# Fitting a nanobody to the helices of a DksA/TraR zinc finger protein

A surface that mixes oily side chains with charged ones asks a binder to cover the first without stranding the second away from water. The site on this target, a zinc finger DksA/TraR C4-type domain-containing protein from the Patescibacteria group, posed that problem: its helices displayed leucines and isoleucines among acids and bases. All structures and outcomes here were computed, and none was tested by experiment.

Target sequence: MNDYTKYKKALDTEFENLGKELSKLGIQNIEDPSSWDVKNPEMDIMGADENEVADRSEEIQIDSIILNELTVRYNNVVRALRKLKDGTYGMCEIDGKPIEEDRLQANPSARTCMEHVEQEQV

Starting nanobody: QVQLQESGGGLVQAGGSLRLSCVASGRTISSDVMVWFRQAPGKERKFVAAILSSITFYAESVKGRFTISRDNAKNTVHLQMNSLKPEDTAVYYCHSLDTSTRKNYWGKGTQVTVSS

Modelled complex:
């Protein structure tokens, strides 16, 4: 029987770090907590014409890339912590078999084994 | 006046390694999103890697080969580039985003050329 409780501290730390950094860049949607919006998007583009929006497009792309990736990681951590609580942690979501230990050690929020990594759902 | 200065570029054979550095002056970058972009001739500037606090991000094309790191004591960000491929040939730009003001800063770029 695998004891996965050793990953809880790492997941808790990552949850706190990701939440802190997400709050710097975005605002969590109240009605959908898995969704985050870029902070002050209306201040950056609402008063701007199309040319000003184009001039800031690289800045918006950077924020969107980072926020999107942070959101995916955050949601995976929340899911992993829930799985630890309900006893389902460590199982591949695609085939139900145990995720490789070295994969969990490298990424405690992994949702699939290496064989099915391309099929991870958001 | 805020300045970002890249260094460490050059010519290297495929399979080789380079370490890029970006030194900031005029502001402390420890709280910024620090980003490396690259631009190949005739192509758009593309995201390579980013670091925010201790959290790192990589483009899929460089994951496992490149490592971004930050040295806050030296106000510097590094990009360690291993297993270089000709496709990695580009001008590499350092970029800093102040998360509180949304101001951003760009370096001048450093050329990386990977020969076959």

Numbering is sequential along each chain and follows no antibody scheme. Every replacement was made in the binder, on the best design so far, called the template.

At the start, the binder's CDR2 loop lay across target Leu18, Glu21, Ile66, Glu69, Leu70 and Arg73. Its CDR3 reached target Leu25, Ile62 and Asp63, and framework Phe37 also met Ile62.

## 1. L52Y/T56S

In CDR2, Leu52 rested against target Glu21, and Thr56 made a backbone hydrogen bond to target Arg73. The candidate was predicted to bind worse and could not be placed reliably. Serine keeps the same backbone, so tyrosine's bulk was the likelier cause, though neither was tried alone.

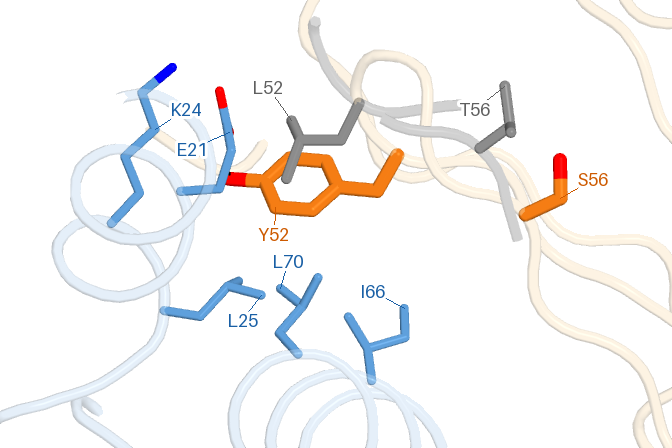
L52Y/T56S near Glu21, Lys24 and Leu70, with old side chains in gray, new ones in orange and target residues in blue. Only one of the repeated predictions is pictured each time, with dashes for its possible hydrogen bonds; only those that persist from model to model count as bonds in the text.

## 2. A50P/L52R/T99I

Ala50 grazed target Ile66, Leu52 met Glu21, and CDR3's Thr99 lay against Leu25. This combination ranked lower, with no dependable model of the complex. Proline may have distorted the start of CDR2, or arginine may have been too long for its space.

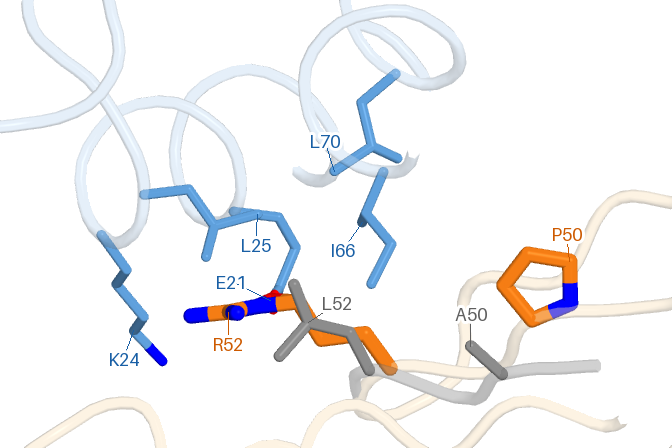
L52R and A50P beside target Glu21, Leu25 and Ile66.

## 3. V33I/L52A/F57L

Val33 in CDR1 only just reached target Ile66, Leu52 touched Glu21, and Phe57 covered Ile66, Glu69, Leu70 and Arg73. The modelled interaction got stronger, and this became the template.

Ile33 now sat against Ile66, Ala52 still met Glu21, and Leu57 kept all of phenylalanine's partners except Ile66. Binder Val35, Phe37 and Phe47 gained contacts with Ile66, Ile65 and Glu69, respectively, while Ile55 left Leu70. Trimming CDR2 while enlarging residue 33 may have let the helix settle closer to the framework.

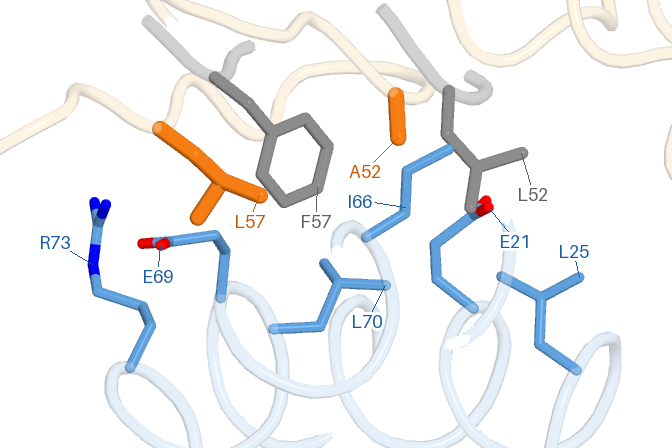
F57L and L52A with target Glu21, Ile66, Glu69, Leu70 and Arg73.

## 4. I55F/L97W

Ile55 lay against target Asn17 and Leu18, and CDR3's Leu97 against Leu25 and Ile66. A large predicted loss followed, and the binder's placement became uncertain. Either aromatic side chain could have overfilled a space suited to an aliphatic one.

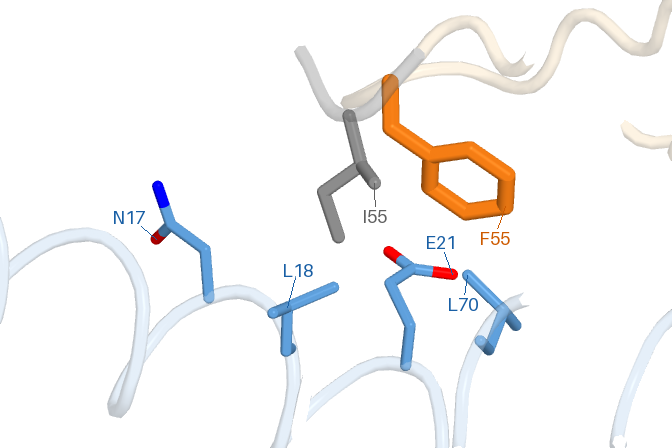
I55F near target Asn17, Leu18, Glu21 and Leu70.

## 5. S53R

Ser53 in CDR2 brushed target Glu21. This single replacement was predicted to impair binding severely, and no convincing pose emerged. Arginine can pair with glutamate, but its long side chain perhaps had no room in this turn.

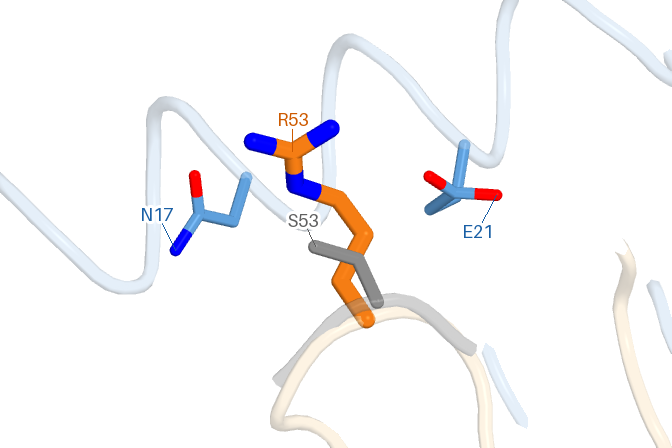
S53R beside target Asn17 and Glu21.

## 6. A52E

The methyl group of Ala52 rested against target Glu21. The candidate ranked far lower and lacked a reliable docking position. Glutamate probably added both crowding and repulsion beside the target's own carboxylate.

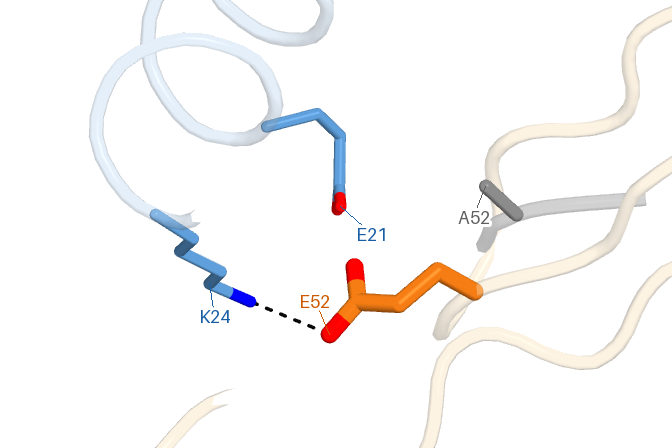
A52E with target Glu21 and Lys24.

## 7. S53R/N104T

Ser53 lightly touched target Glu21, and CDR3's Asn104 touched Glu59. Predicted binding was much worse, again without a trustworthy pose. S53R had done this alone, so little could be learned about threonine.

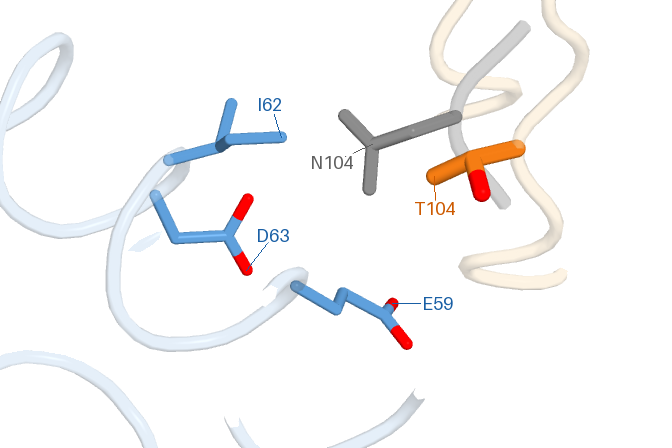
N104T near target Glu59, Ile62 and Asp63.

## 8. N104H

Asn104 contacted only Glu59 of the target. Histidine brought a predicted gain and was carried into the template.

His104 kept Glu59, added contact with Ile62 and hydrogen-bonded to Asp63. The ring seemed to suit this mixed patch, offering a flat face to the isoleucine and a polar nitrogen to the acid. The gain came despite binder Phe37 leaving Ile65 and His95 leaving Ile62.

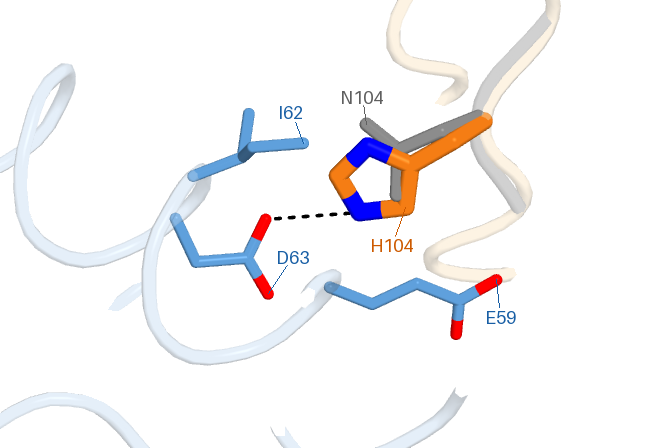
N104H with target Glu59, Ile62 and Asp63.

## 9. S54Y/T99D

Ser54 skimmed target Asn17, and Thr99 now leaned on Lys24. The modelled interaction got weaker.

Tyr54 spread over Asn17, Lys20 and Glu21, and both it and Ser53 made backbone hydrogen bonds to Glu21. Asp99 touched Lys24 without forming a salt bridge. These added contacts did not explain the loss.

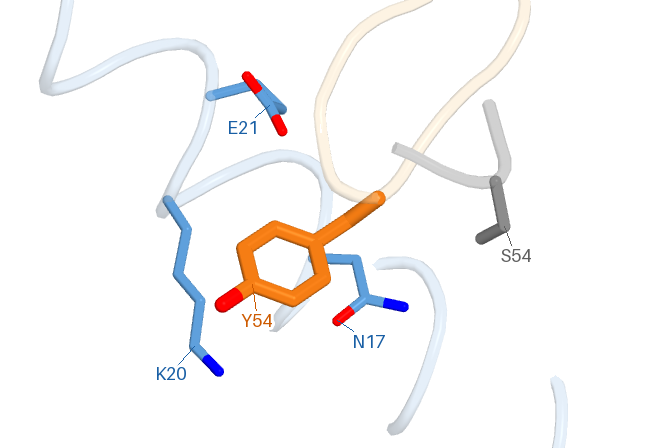
S54Y beside target Asn17, Lys20 and Glu21.

## 10. K103R

Lys103 in CDR3 had no lasting contact with the target. Predicted binding was essentially unchanged, and the template kept lysine. Arginine found no steady partner either, as expected of a position away from the interface.

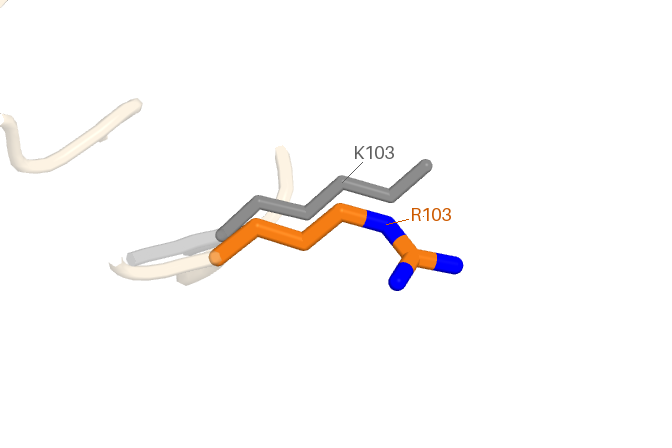
K103R, with no target residue close enough to be drawn.

## 11. A52V/T99R

Ala52 met target Glu21, and Thr99 met Lys24. The pair was predicted to impair binding.

Val52 still touched Glu21. Arg99 formed a salt bridge with that acid but brought its positive charge close to Lys24. Binder Phe37 lost Ile62, Leu97 lost Leu25, and His104 lost its hydrogen bond to Asp63. Repulsion or added bulk may have shifted the binder enough to outweigh the bridge.

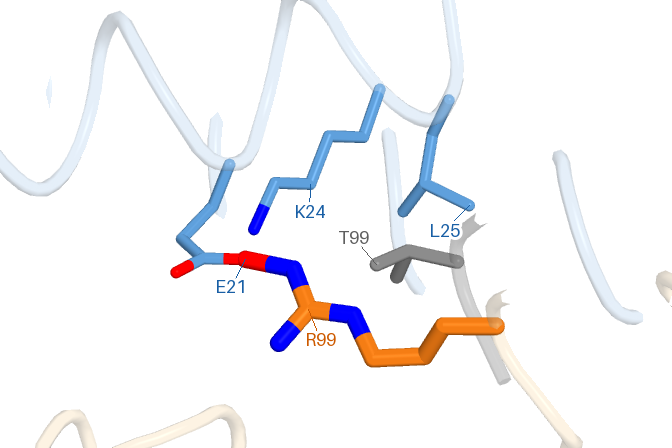
T99R among target Glu21, Lys24 and Leu25.

## 12. R102Y

Arg102 in CDR3 formed a salt bridge with target Asp63 and a hydrogen bond to the backbone of Lys39, in a target loop. The candidate ranked lower.

Tyr102 made neither link and bonded to the backbone of Lys24, while binder His95 regained Ile62. A neutral ring apparently could not replace a charged group that joined two parts of the target.

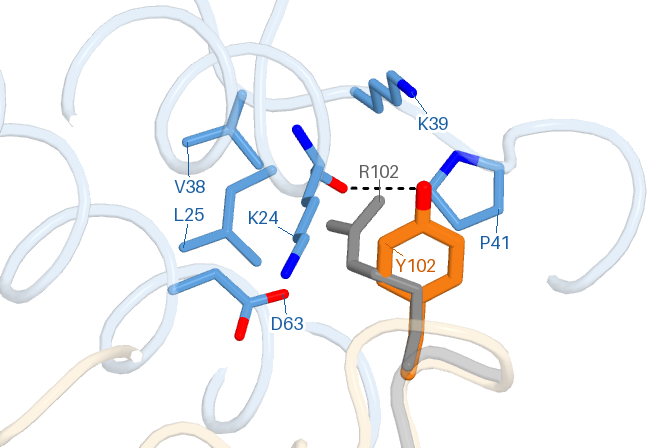
R102Y with target Lys24, Lys39 and Asp63.

## 13. S53T/L97F/R102S

Ser53 sat at the edge of target Glu21, Leu97 touched Leu25, and Arg102 linked Lys39 and Asp63. The predicted loss was large and left the pose unresolved. Serine could not supply arginine's salt bridge, and the two larger side chains may have added crowding.

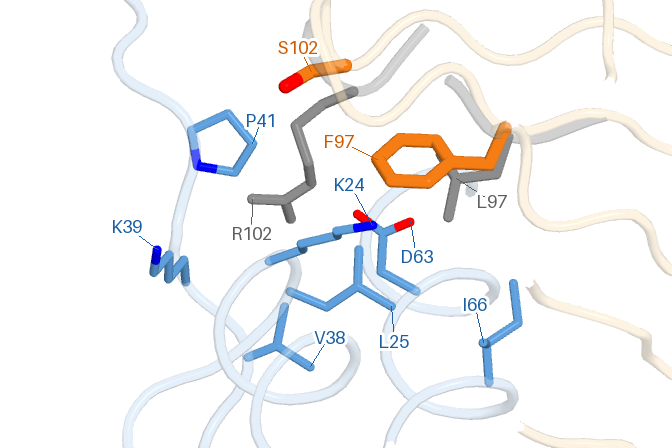
R102S and L97F, laid onto the earlier design's pose, near target Leu25, Lys39, Asp63 and Ile66.

## 14. L57F/Y58L/L97R

Leu57 lay against target Glu69 and Leu70, binder Tyr58 grazed Glu69, and Leu97 met Leu25. The modelled interaction got much weaker.

Phe57 added Leu18 and Arg73, whereas Leu58 held no steady contact. Arg97 lay along Leu25 and Ile66 and formed a salt bridge with Asp63, while binder Arg102 lost its own bridge and Phe37 left Ile62. The new arginine seemed to compete for an acid that already had a partner.

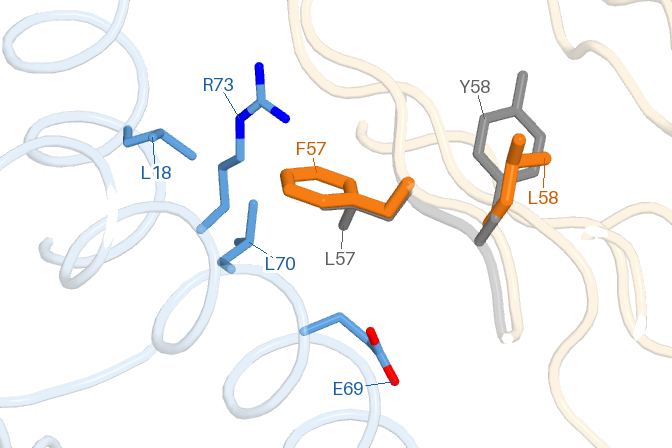
L57F and Y58L beside target Leu18, Glu69, Leu70 and Arg73.

## 15. I33R/H104Q

Ile33 covered target Ile66, and His104 engaged Glu59, Ile62 and Asp63. This candidate was predicted to bind far worse.

Arg33 kept Ile66 and bridged to Asp63, but Gln104 retained only Glu59. Binder Phe47, Ser54 and His95 gained contacts, while Ala52, Leu97 and Thr99 came away from Glu21, Leu25 and Lys24. Placing a charge over the hydrophobic patch and removing histidine's links could both have contributed.

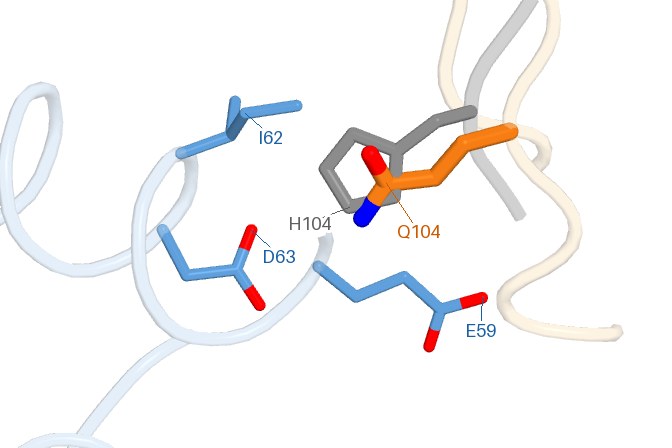
H104Q with target Glu59, Ile62 and Asp63.

## 16. I33F/L57S/L97E

Ile33 touched target Ile66, Leu57 touched Glu69 and Leu70, and Leu97 touched Leu25. Together the replacements gave a predicted loss.

Phe33 extended to Glu21, Lys24 and Leu25. Ser57 hydrogen-bonded to Glu69 but left Leu70, Glu97 sat close to the like-charged Asp63, and binder Phe37 lost Ile62. Repulsion and lost hydrophobic cover probably outweighed anything the ring offered.

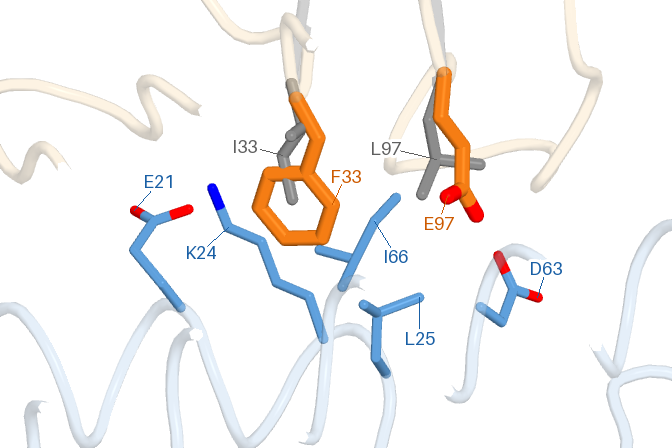
I33F and L97E near target Glu21, Lys24, Leu25, Asp63 and Ile66.

## 17. I55E/T56F/R102L

Ile55 met target Asn17 and Leu18, Thr56 bonded through its backbone to Arg73, and Arg102 held Lys39 and Asp63. The candidate ranked far lower.

The binder adopted a different pose. Leu102 occupied the patch of Asn17, Leu18, Glu21 and Leu70, while Glu55 and Phe56 merely skimmed the target around Ile65. Changing anchors in both loops probably left too little to hold the earlier orientation.

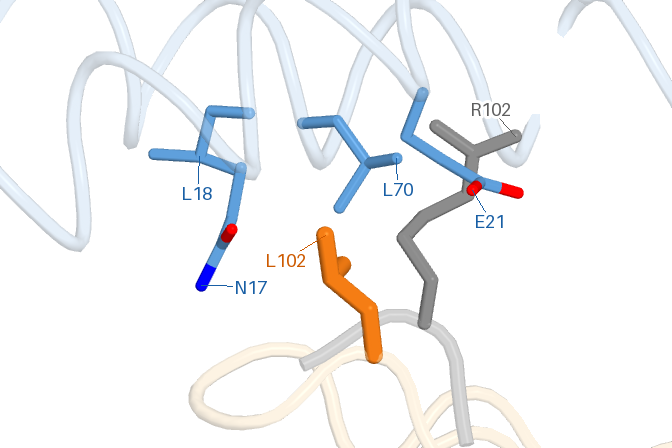
R102L near target Asn17, Leu18, Glu21 and Leu70, with the old binder laid onto the new pose.

## 18. T56P/L97I

Thr56 supplied the backbone hydrogen bond to target Arg73, and Leu97 rested against Leu25. The pair was predicted to improve binding and became the template.

Pro56 preserved the bond, while Ile97 made only light contact with Ile62, Asp63 and Ile66. Binder Phe47, Ser53 and His95 closed onto Ile66, Glu21 and Ile62, respectively. Proline may have stiffened CDR2, or isoleucine may have allowed closer seating; their effects were not separated.

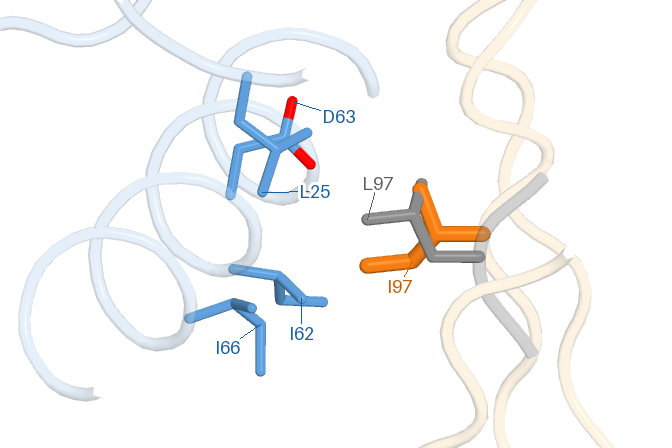
L97I with target Leu25, Ile62, Asp63 and Ile66.

## 19. I33L/H104R

Ile33 now spanned target Leu25 and Ile66, and His104 still engaged Glu59, Ile62 and Asp63. The modelled interaction got far weaker.

Leu33 kept both partners. Arg104 formed salt bridges with Glu59 and Asp63 but gave up Ile62, and binder Phe47 lost Glu69. Histidine's fit may have mattered more than extra charge, although a cost from leucine could not be excluded.

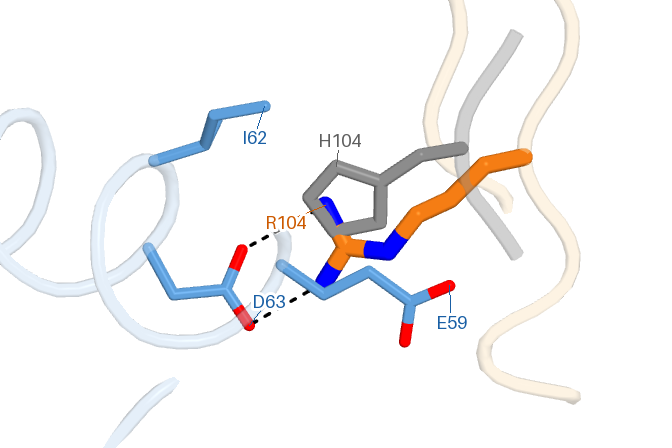
H104R beside target Glu59, Ile62 and Asp63.

## The resulting design

Candidate 18 was the best overall, carrying V33I/L52A/T56P/F57L/L97I/N104H. It was predicted to bind far better than the starting nanobody, with moderate confidence in the modelled interface.

Final sequence: QVQLQESGGGLVQAGGSLRLSCVASGRTISSDIMVWFRQAPGKERKFVAAIASSIPLYAESVKGRFTISRDNAKNTVHLQMNSLKPEDTAVYYCHSIDTSTRKHYWGKGTQVTVSS

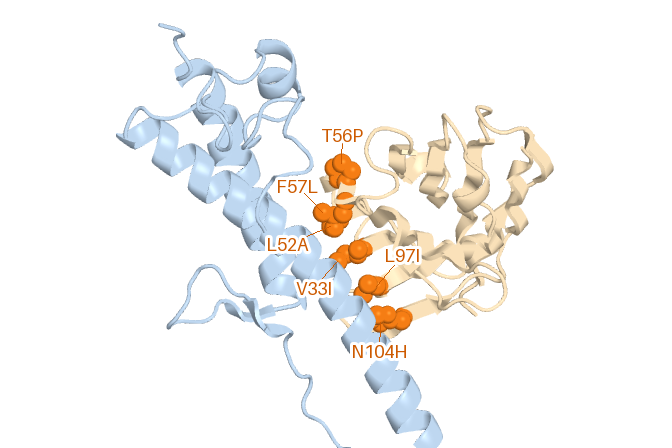
The final complex, with the target pale blue, the binder pale orange and side chains that differ from the start as orange spheres.

## What this target wants from a binder

The predictions favored close hydrophobic cover of target Ile62, Ile66 and Leu70. Binder Phe37, His95 and Trp106 met Ile62; Ile33, Val35 and Phe47 met Ile66; and Leu57 met Leu70. In CDR2, they favored small residues at 52 and 53 beside target Glu21, isoleucine at 55 against Leu18, and a backbone at 56 able to bond to Arg73.

On the acidic side, the preferred binder residues were Arg102, linking target Asp63 to the Lys39 backbone, and His104, combining an Asp63 hydrogen bond with Ile62 contact. Framework Arg45 paired with target Glu58. Of these preferences, Ser53, Ala52, Arg102 and His104 had support from single replacements; the others rested on combinations or modelled contacts.

The predictions argued against glutamate at binder position 52, arginine at 53 and removing Arg102. Less directly, they disfavored bulk at 52, aromatic or charged residues at 97, and charge at 99. Arginines added at 33, 97, 99 or 104 all found salt bridges, yet each belonged to a lower-ranked candidate that had lost contacts elsewhere.